User: How does this minibinder sit on its target, a putative bacterial ester cyclase?

Target: MSLTPESAMHAWFENLWNKGDETTIDTMLHVDGVVHGLPTPDGQPIRGPEAFKPFYRKFRTAFPDMSIEIVHSVTQGDMTLAHCRVKGTHSGDGIGLAATGRPIEFWGFALGRFDNGQLVEGWNCFDFLEMYQQCGVGLNLPPG

Starting binder: SEGDQKEQLLKAMLRLMFKNRMSKEISISFLKKVIKIIFPGELSDEQIEEIIAILEELANNPDKLSDEEKEELIERIIEIIREGSNS

Modelled complex:
């Protein structure tokens, strides 16, 4: 039995981010899956599990304790919208900054279309600007 | 109520997207999907087009609109949705 879209969205965040289980990418991101709205070097969507792994590893290295709480979700048909609260500690170097030790807390939205429990297309709107500002990055902002 | 929570969810999302100046393609396409998910079958094609016009005004004028003007446009989207939900 595959997961429902709602339970698949919860399992995606719980297993991949809250538990840090990278194998989630291979089991839950469809081989042809497309993920929009995440910061990528070329500004293009992430296509498939192998392309998602570098993005994941970068953020997991920077924030080994990153957790993502779904505070509200709405499901219609094969799609689930999740309103998310992200927390973590900038204890590693993975986002192009030396670790600062600073906490992060920011919000975002993820929309996923699921097929048999696998994410086939995702759209993300997260406050990455706020994340970088909390890590001490600004136009001219010194650390701490 | 569930209706109030759906409206507050949409407002929170609109505020976030227009704070971050999301690209027009991800913003409009994403918001159209979101509105249909949150308020399924509640809006006519004409109401959806009216909402899209407001979203385009917000997306194309990020530096020309005050925070208060952005809020007024967001509230106008909510009013259109309420009119659809009552019909």
């Amino acid at each position: 039995m595959s997961l429902t879209p709602e339970s698949a969205m919860h399992a995606w965040f719980e297993n991949l981010w809250n538990k840090g289980d990278e194998t989630t990418i291979d089991t839950m991101l469809h081989v042809d899956g497309v993920v929009h709205g995440l910061p990528t070097p070329d500004g293009q969507p992430i296509r498939g599990p192998e392309a998602f792994k570098p993005f994941y590893r970068k953020f997991r290295t920077a924030f080994p304790d990153m957790s993502i709480e779904i505070v509200h979700s709405v499901t219609q048909g094969d799609m689930t919208l999740a309103h998310c609260r992200v927390k973590g500690t900038h204890s590693g170097d993975g986002i192009g900054l030396a670790a600062t030790g600073r906490p992060i807390e920011f919000w975002g939205f993820a929309l996923g279309r699921f097929d048999n429990g696998q994410l086939v297309e995702g759209w993300n709107c997260f406050d990455f600007l706020e994340m970088y500002q909390q890590c001490g990055v600004g136009l001219n902002l010194p650390p701490g | 109520s569930e209706g109030d929570q759906k409206e507050q969810l949409l407002k929170a999302m609109l505020r976030l997207m227009f704070k971050n100046r999301m690209s027009k393609e991800i913003s409009i396409s994403f918001l159209k999907k979101v509105i249909k998910i949150i308020f399924p079958g509640e809006l006519s094609d004409e109401q959806i087009e009216e909402i899209i016009a407001i979203l385009e005004e917000l997306a194309n004028n990020p530096d020309k609109l005050s925070d208060e003007e952005k809020e007024e446009l967001i509230e106008r989207i909510i009013e259109i949705i309420r009119e659809g939900s009552n019909s």

Model: Two binder helices cover a largely hydrophobic patch of target strands. Helix 1 lays L9, M13, L16 and M17 across the target's H83, F109 and C125, while its K19 forms a salt bridge with D127. Helix 2 sets F30, K33, V34, I37 and I38 against the target's V74, Q76, M79, L81, L111 and W123. All structures and outcomes here come from comparing predictions, not from measurement.

User: The first round substitutes M to V at position 13 and M to H at position 22, which touch the target's F109 and C125 respectively. Is the variant expected to keep, gain or lose binding?

Model: It is likely to lose a great deal against the starting design, our baseline. No reliable pose emerges, so contacts cannot show which substitution is responsible.

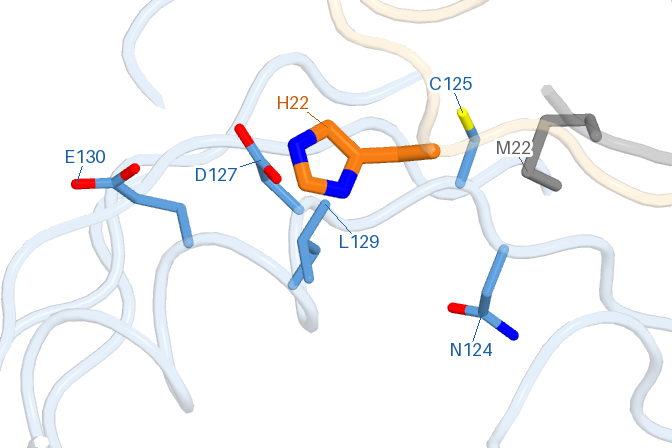
M to H at position 22, overlaid on the earlier pose near the target's C125 and D127, with the old side chain gray, the new one orange and target residues blue. Dashes in these pictures mark polar contacts in a single prediction; some don't hold up in repeat predictions, and the text doesn't count them.

User: Next are V to E at position 34 and I to N at position 37. V34 touches the target's L81, and I37 its V74, Q76, M79 and L111. Is the modelled grip firmer?

Model: No, it is predicted to be looser. The binder sits differently, with both new residues against the target's H36 and W123. Polar groups probably suit the original greasy patch poorly.

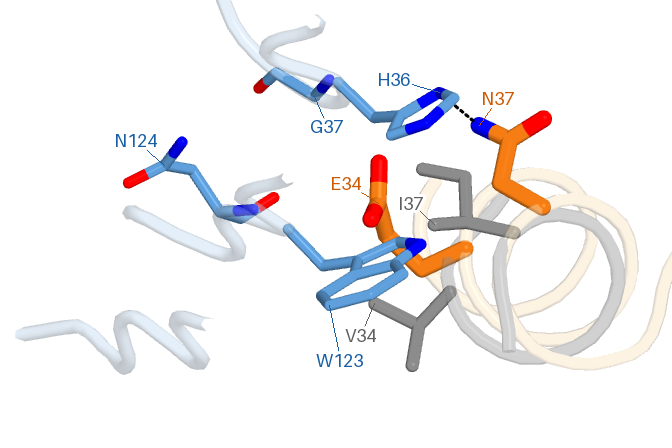
V to E at position 34 and I to N at position 37 near the target's H36 and W123, with the old binder overlaid on the new pose.

User: In helix 2, I26 grazes the target's G37 and W123. Any predicted penalty from I to E at position 26?

Model: None; it is a large predicted bonus, and this becomes the baseline. E26 has no lasting target contact, so contacts don't explain the gain. Glutamate may simply suit an exposed position better.

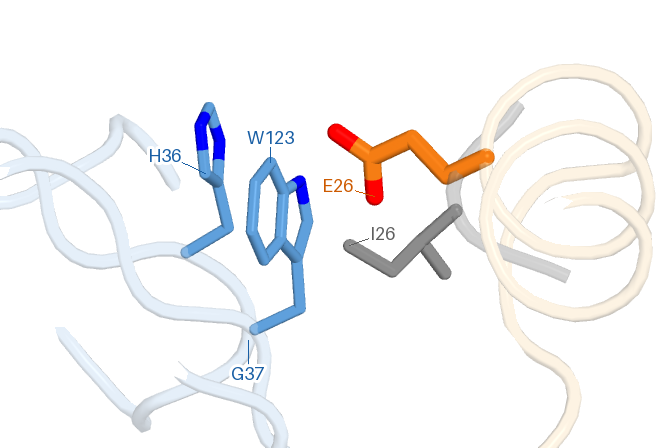
I to E at position 26, with the target's H36, G37 and W123.

User: K33 lies against the target's L111 and W123. Does K to S at position 33 make a stronger predicted binder?

Model: No, a weaker one in the model. Serine only brushes the target's M79 and L111, and binder P40 leaves Q76. Lysine's long carbon chain probably supplies packing that serine cannot.

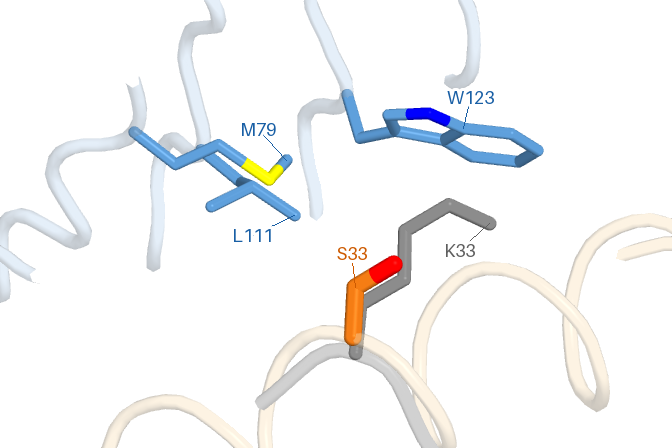
K to S at position 33, with the target's M79, L111 and W123.

User: And K to G at position 33, removing that same side chain: stronger or weaker in prediction?

Model: Weaker, as modelled. Glycine scarcely reaches the target, and despite new contacts elsewhere, binder I37 loses L111 and P40 loses Q76. Lost packing again seems likely, and glycine also tends to loosen helices.

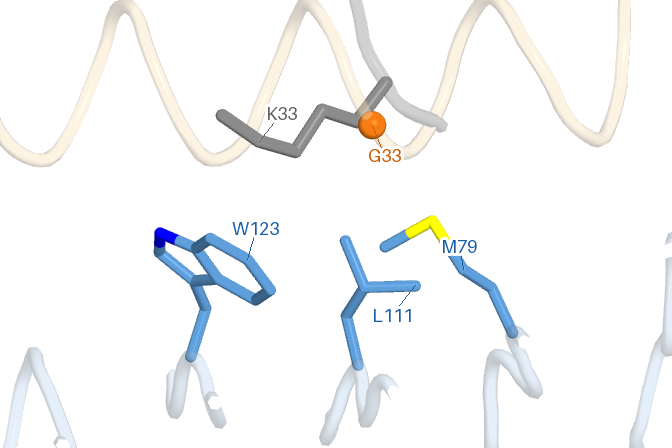
K to G at position 33, with the target's M79, L111 and W123.

User: L9 rests on the target's H83 and F109. Is predicted binding less tight after L to Y at position 9?

Model: Yes, it is expected to be less tight. Tyrosine keeps both partners, adds L81 and hydrogen-bonds to the target backbone at L81 and H83. Those gains don't explain the loss; the ring may be too bulky.

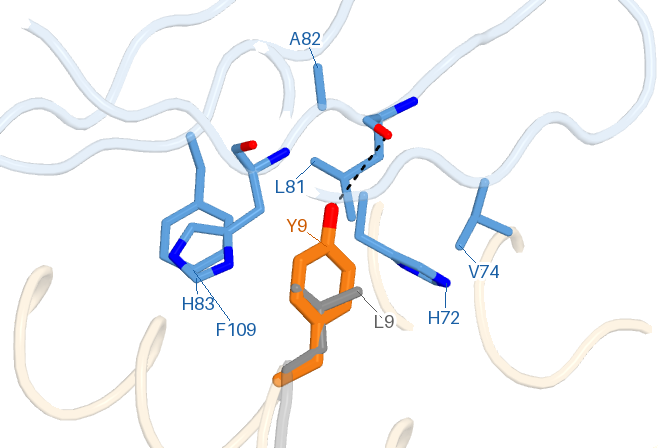
L to Y at position 9, with the target's L81, H83 and F109.

User: Now E to I at position 26, with G to A at position 84 in helix 4. Neither old residue holds a target contact. What is expected of binding?

Model: A large predicted loss. The pose shifts, though neither new residue engages the target. Undoing the earlier gain at 26 is the likely cause, but alanine's share is unknown.

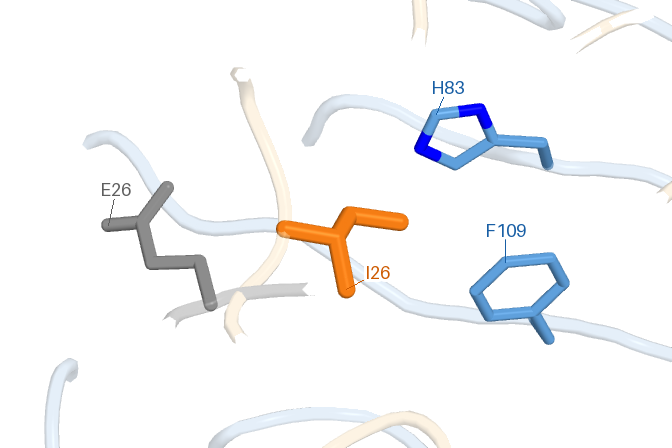
E to I at position 26, with the target's H83 and F109 and the old binder overlaid on the new pose.

User: What about L to I at position 16 with I to R at position 38? L16 covers the target's G108, F109 and C125 through D127, and I38 touches its L81. A firmer predicted hold?

Model: No, a far looser one is predicted, with no dependable pose. Branching near the backbone at 16 or a charge beside the target's L81 could each disrupt packing.

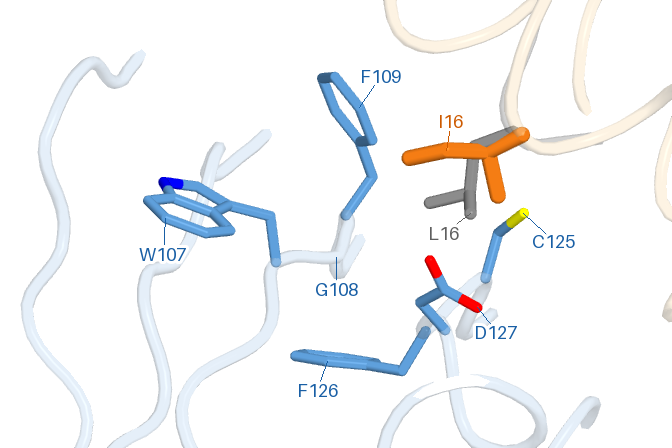
L to I at position 16, overlaid on the earlier pose near the target's F109, C125 and D127.

User: Take A to K at position 12 and I to L at position 37. A12 touches the target's F109, and I37 its V74, Q76, M79 and L111. Any computed penalty?

Model: None, and no predicted bonus either, so the baseline stays. K12 still touches F109, while L37 keeps V74 and M79 and trades the others for L81. Binder P40 loses Q76. Similar hydrophobic coverage may explain the tie.

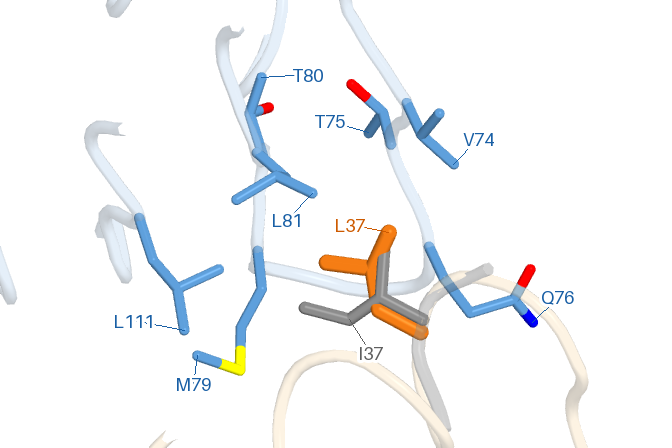
I to L at position 37, with the target's V74, Q76, M79, L81 and L111.

User: Binder Q5 and R21 have no stable target contacts. Do Q to F at position 5 and R to F at position 21 strengthen predicted binding?

Model: Yes, it is modelled as stronger, and both carry forward. F5 meets the target's H72, while F21 stays unengaged. Binder N20 gains a hydrogen bond to D127, and M22 leaves C125. The ring at 5 plausibly extends the interface, though neither substitution is tested alone.

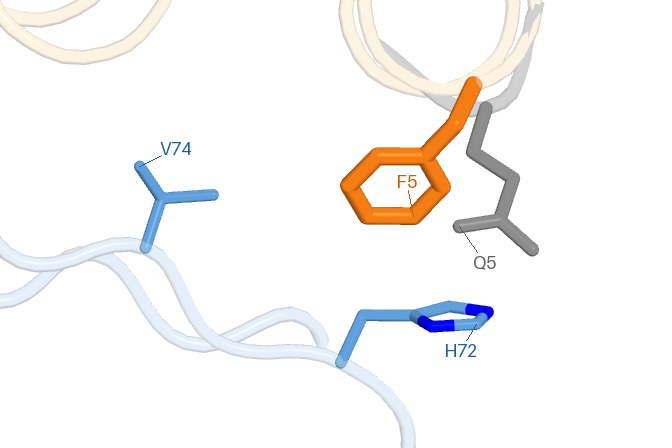
Q to F at position 5, with the target's H72 and V74.

User: Next come A to E at position 12, which touches the target's F109, and I to V at position 37, which touches V74, Q76, M79 and L111. Stronger or weaker in the model?

Model: A stronger predicted binder, and the new baseline. E12 stays on F109, and V37 keeps every partner except L111. The contacts offer no clear reason, and the credit belongs to the pair.

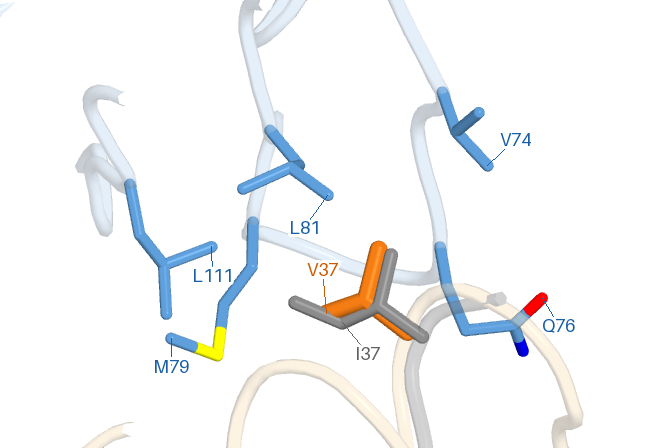
I to V at position 37, with the target's V74, Q76, M79, L81 and L111.

User: Consider L to Q at position 16 with E to K at position 56. L16 now touches the target's G108, F109 and D127; E56, in helix 3, has no steady partner. Less tight in prediction?

Model: Yes, predicted binding slackens. The pose shifts, with Q16 hydrogen-bonding to the target's H83 and touching W107 and F109; K56 stays free. Binder L9 and E12 lose F109, suggesting that the polar amide displaces helix 1.

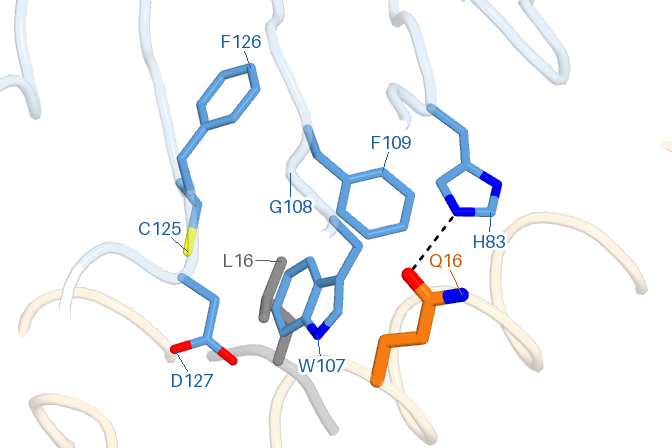
L to Q at position 16, with the target's H83, W107, F109 and D127.

User: Suppose L to Q at position 16 comes instead with S to T at position 29, which has no regular target contact. Is binding expected to hold, rise or fall?

Model: It is likely to fall steeply. Q16 touches the target's F109 and hydrogen-bonds to the C125 backbone, T29 stays free, and binder V37 loses Q76. That bond apparently cannot replace leucine's packing.

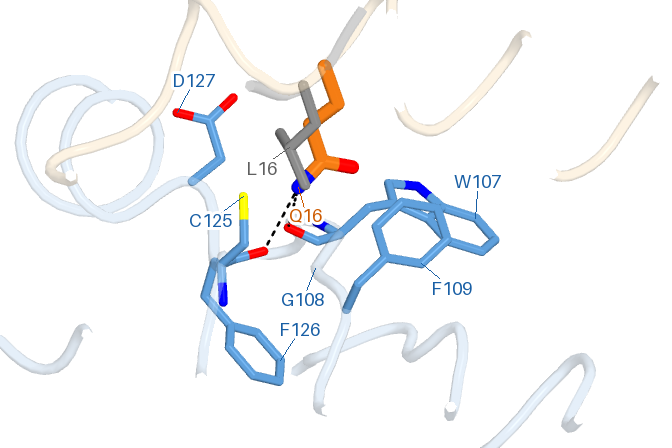
L to Q at position 16, with the target's F109, C125 and D127.

User: Does L to Q at position 16 alone give a firmer modelled hold than the baseline?

Model: No, a much looser one is predicted. The shifted pose with Q16 on the target's H83 returns, and binder L9 and E12 again lose F109. This substitution suffices for the loss, probably because the site needs a nonpolar side chain.

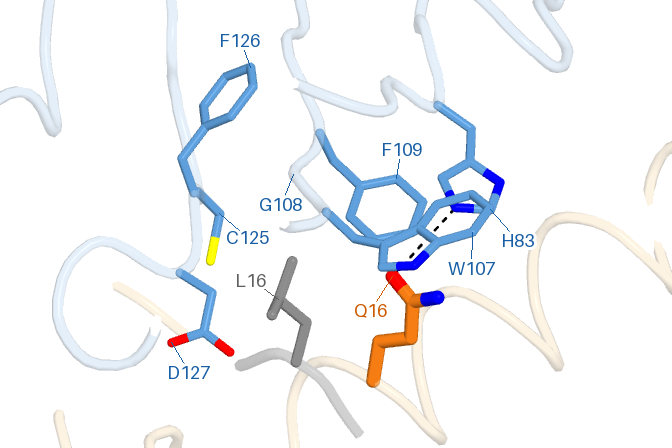
L to Q at position 16, with the target's H83, W107, F109 and D127.

User: Loop residue M22 now just skims the target's N124, and D67 in helix 4 has no steady partner. Any predicted penalty from M to H at position 22 with D to K at position 67?

Model: None is predicted, nor any bonus, so the baseline stands. Neither new residue engages the target. This casts suspicion on valine at 13 in the first round, although M22 was more involved then.

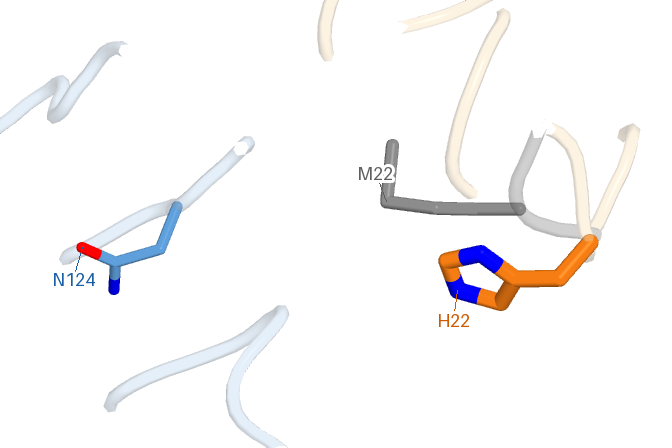
M to H at position 22, with the target's N124.

User: N20 hydrogen-bonds to the target's D127, and K33 lies on its L111 and W123. Do N to Y at position 20 and K to I at position 33 give a stronger computed binder?

Model: No, a weaker one is expected. Y20 lies along the target's F126 to F128 and bonds to the F128 and L129 backbone, while I33 keeps lysine's partners and adds M79. Binder K19 loses a salt bridge to E130, which may outweigh the added packing.

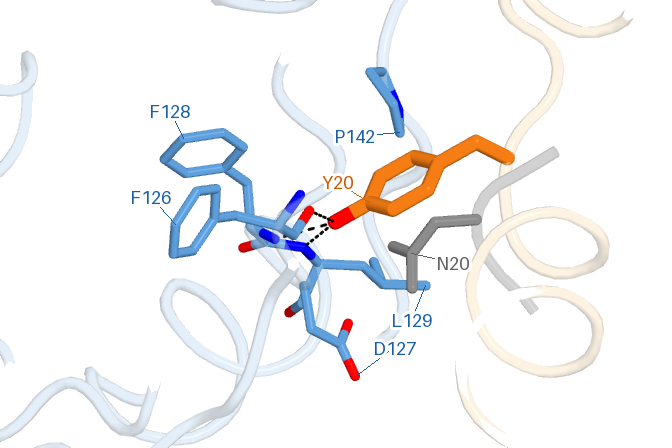
N to Y at position 20, with the target's F126, D127, F128 and L129.

User: And M to P at position 13 with L to V at position 16? Both old residues touch the target's F109, and L16 also G108 and D127. Stronger or weaker, as modelled?

Model: Far weaker in prediction. P13 still touches F109, but V16 leaves it, lying on C125, F126 and D127. Proline probably distorts helix 1, and valine may be too short.

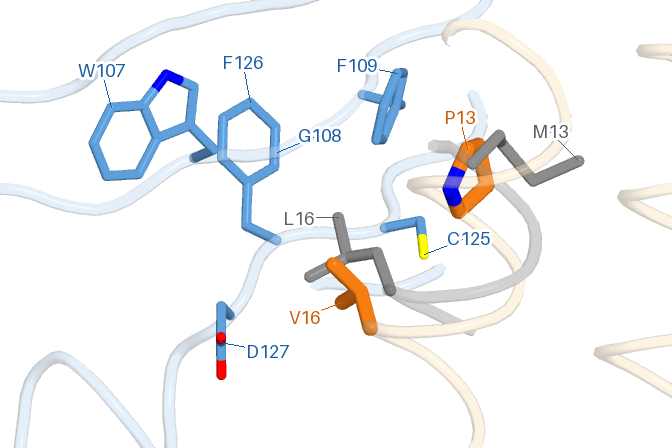
M to P at position 13 and L to V at position 16, with the target's F109, C125 and D127.

User: Which design comes out best, and what does this target want?

Model: The best carries F5, E12, F21, E26 and V37, and is predicted to bind far better than the start, with a confidently modelled interface.

Final binder: SEGDFKEQLLKEMLRLMFKNFMSKEESISFLKKVIKVIFPGELSDEQIEEIIAILEELANNPDKLSDEEKEELIERIIEIIREGSNS

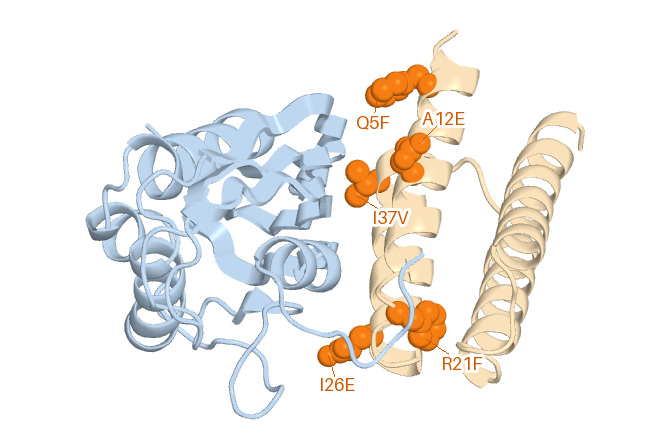
The final complex, with the target pale blue, the binder pale orange and side chains that differ from the start as orange spheres.

The predictions favor nonpolar cover for the target's F109 from binder L9, M13 and especially L16. Helix 2 seems best with hydrophobic residues at 30, 34, 37 and 38 over the target's W123, L81, M79 and V74, and lysine at 33 against L111 and W123. At the edges, the favored design has F5 on the target's H72, K19 and N20 making polar contacts with D127, K19 also pairing with E130, and glutamate at 26 despite its lack of contacts.

The predictions argue against glutamine at 16, tyrosine at 9 and very small residues at 33. Less certainly, since they come in pairs, they disfavor valine or proline at 13, isoleucine or valine at 16, and polar or charged residues at 34, 37 and 38.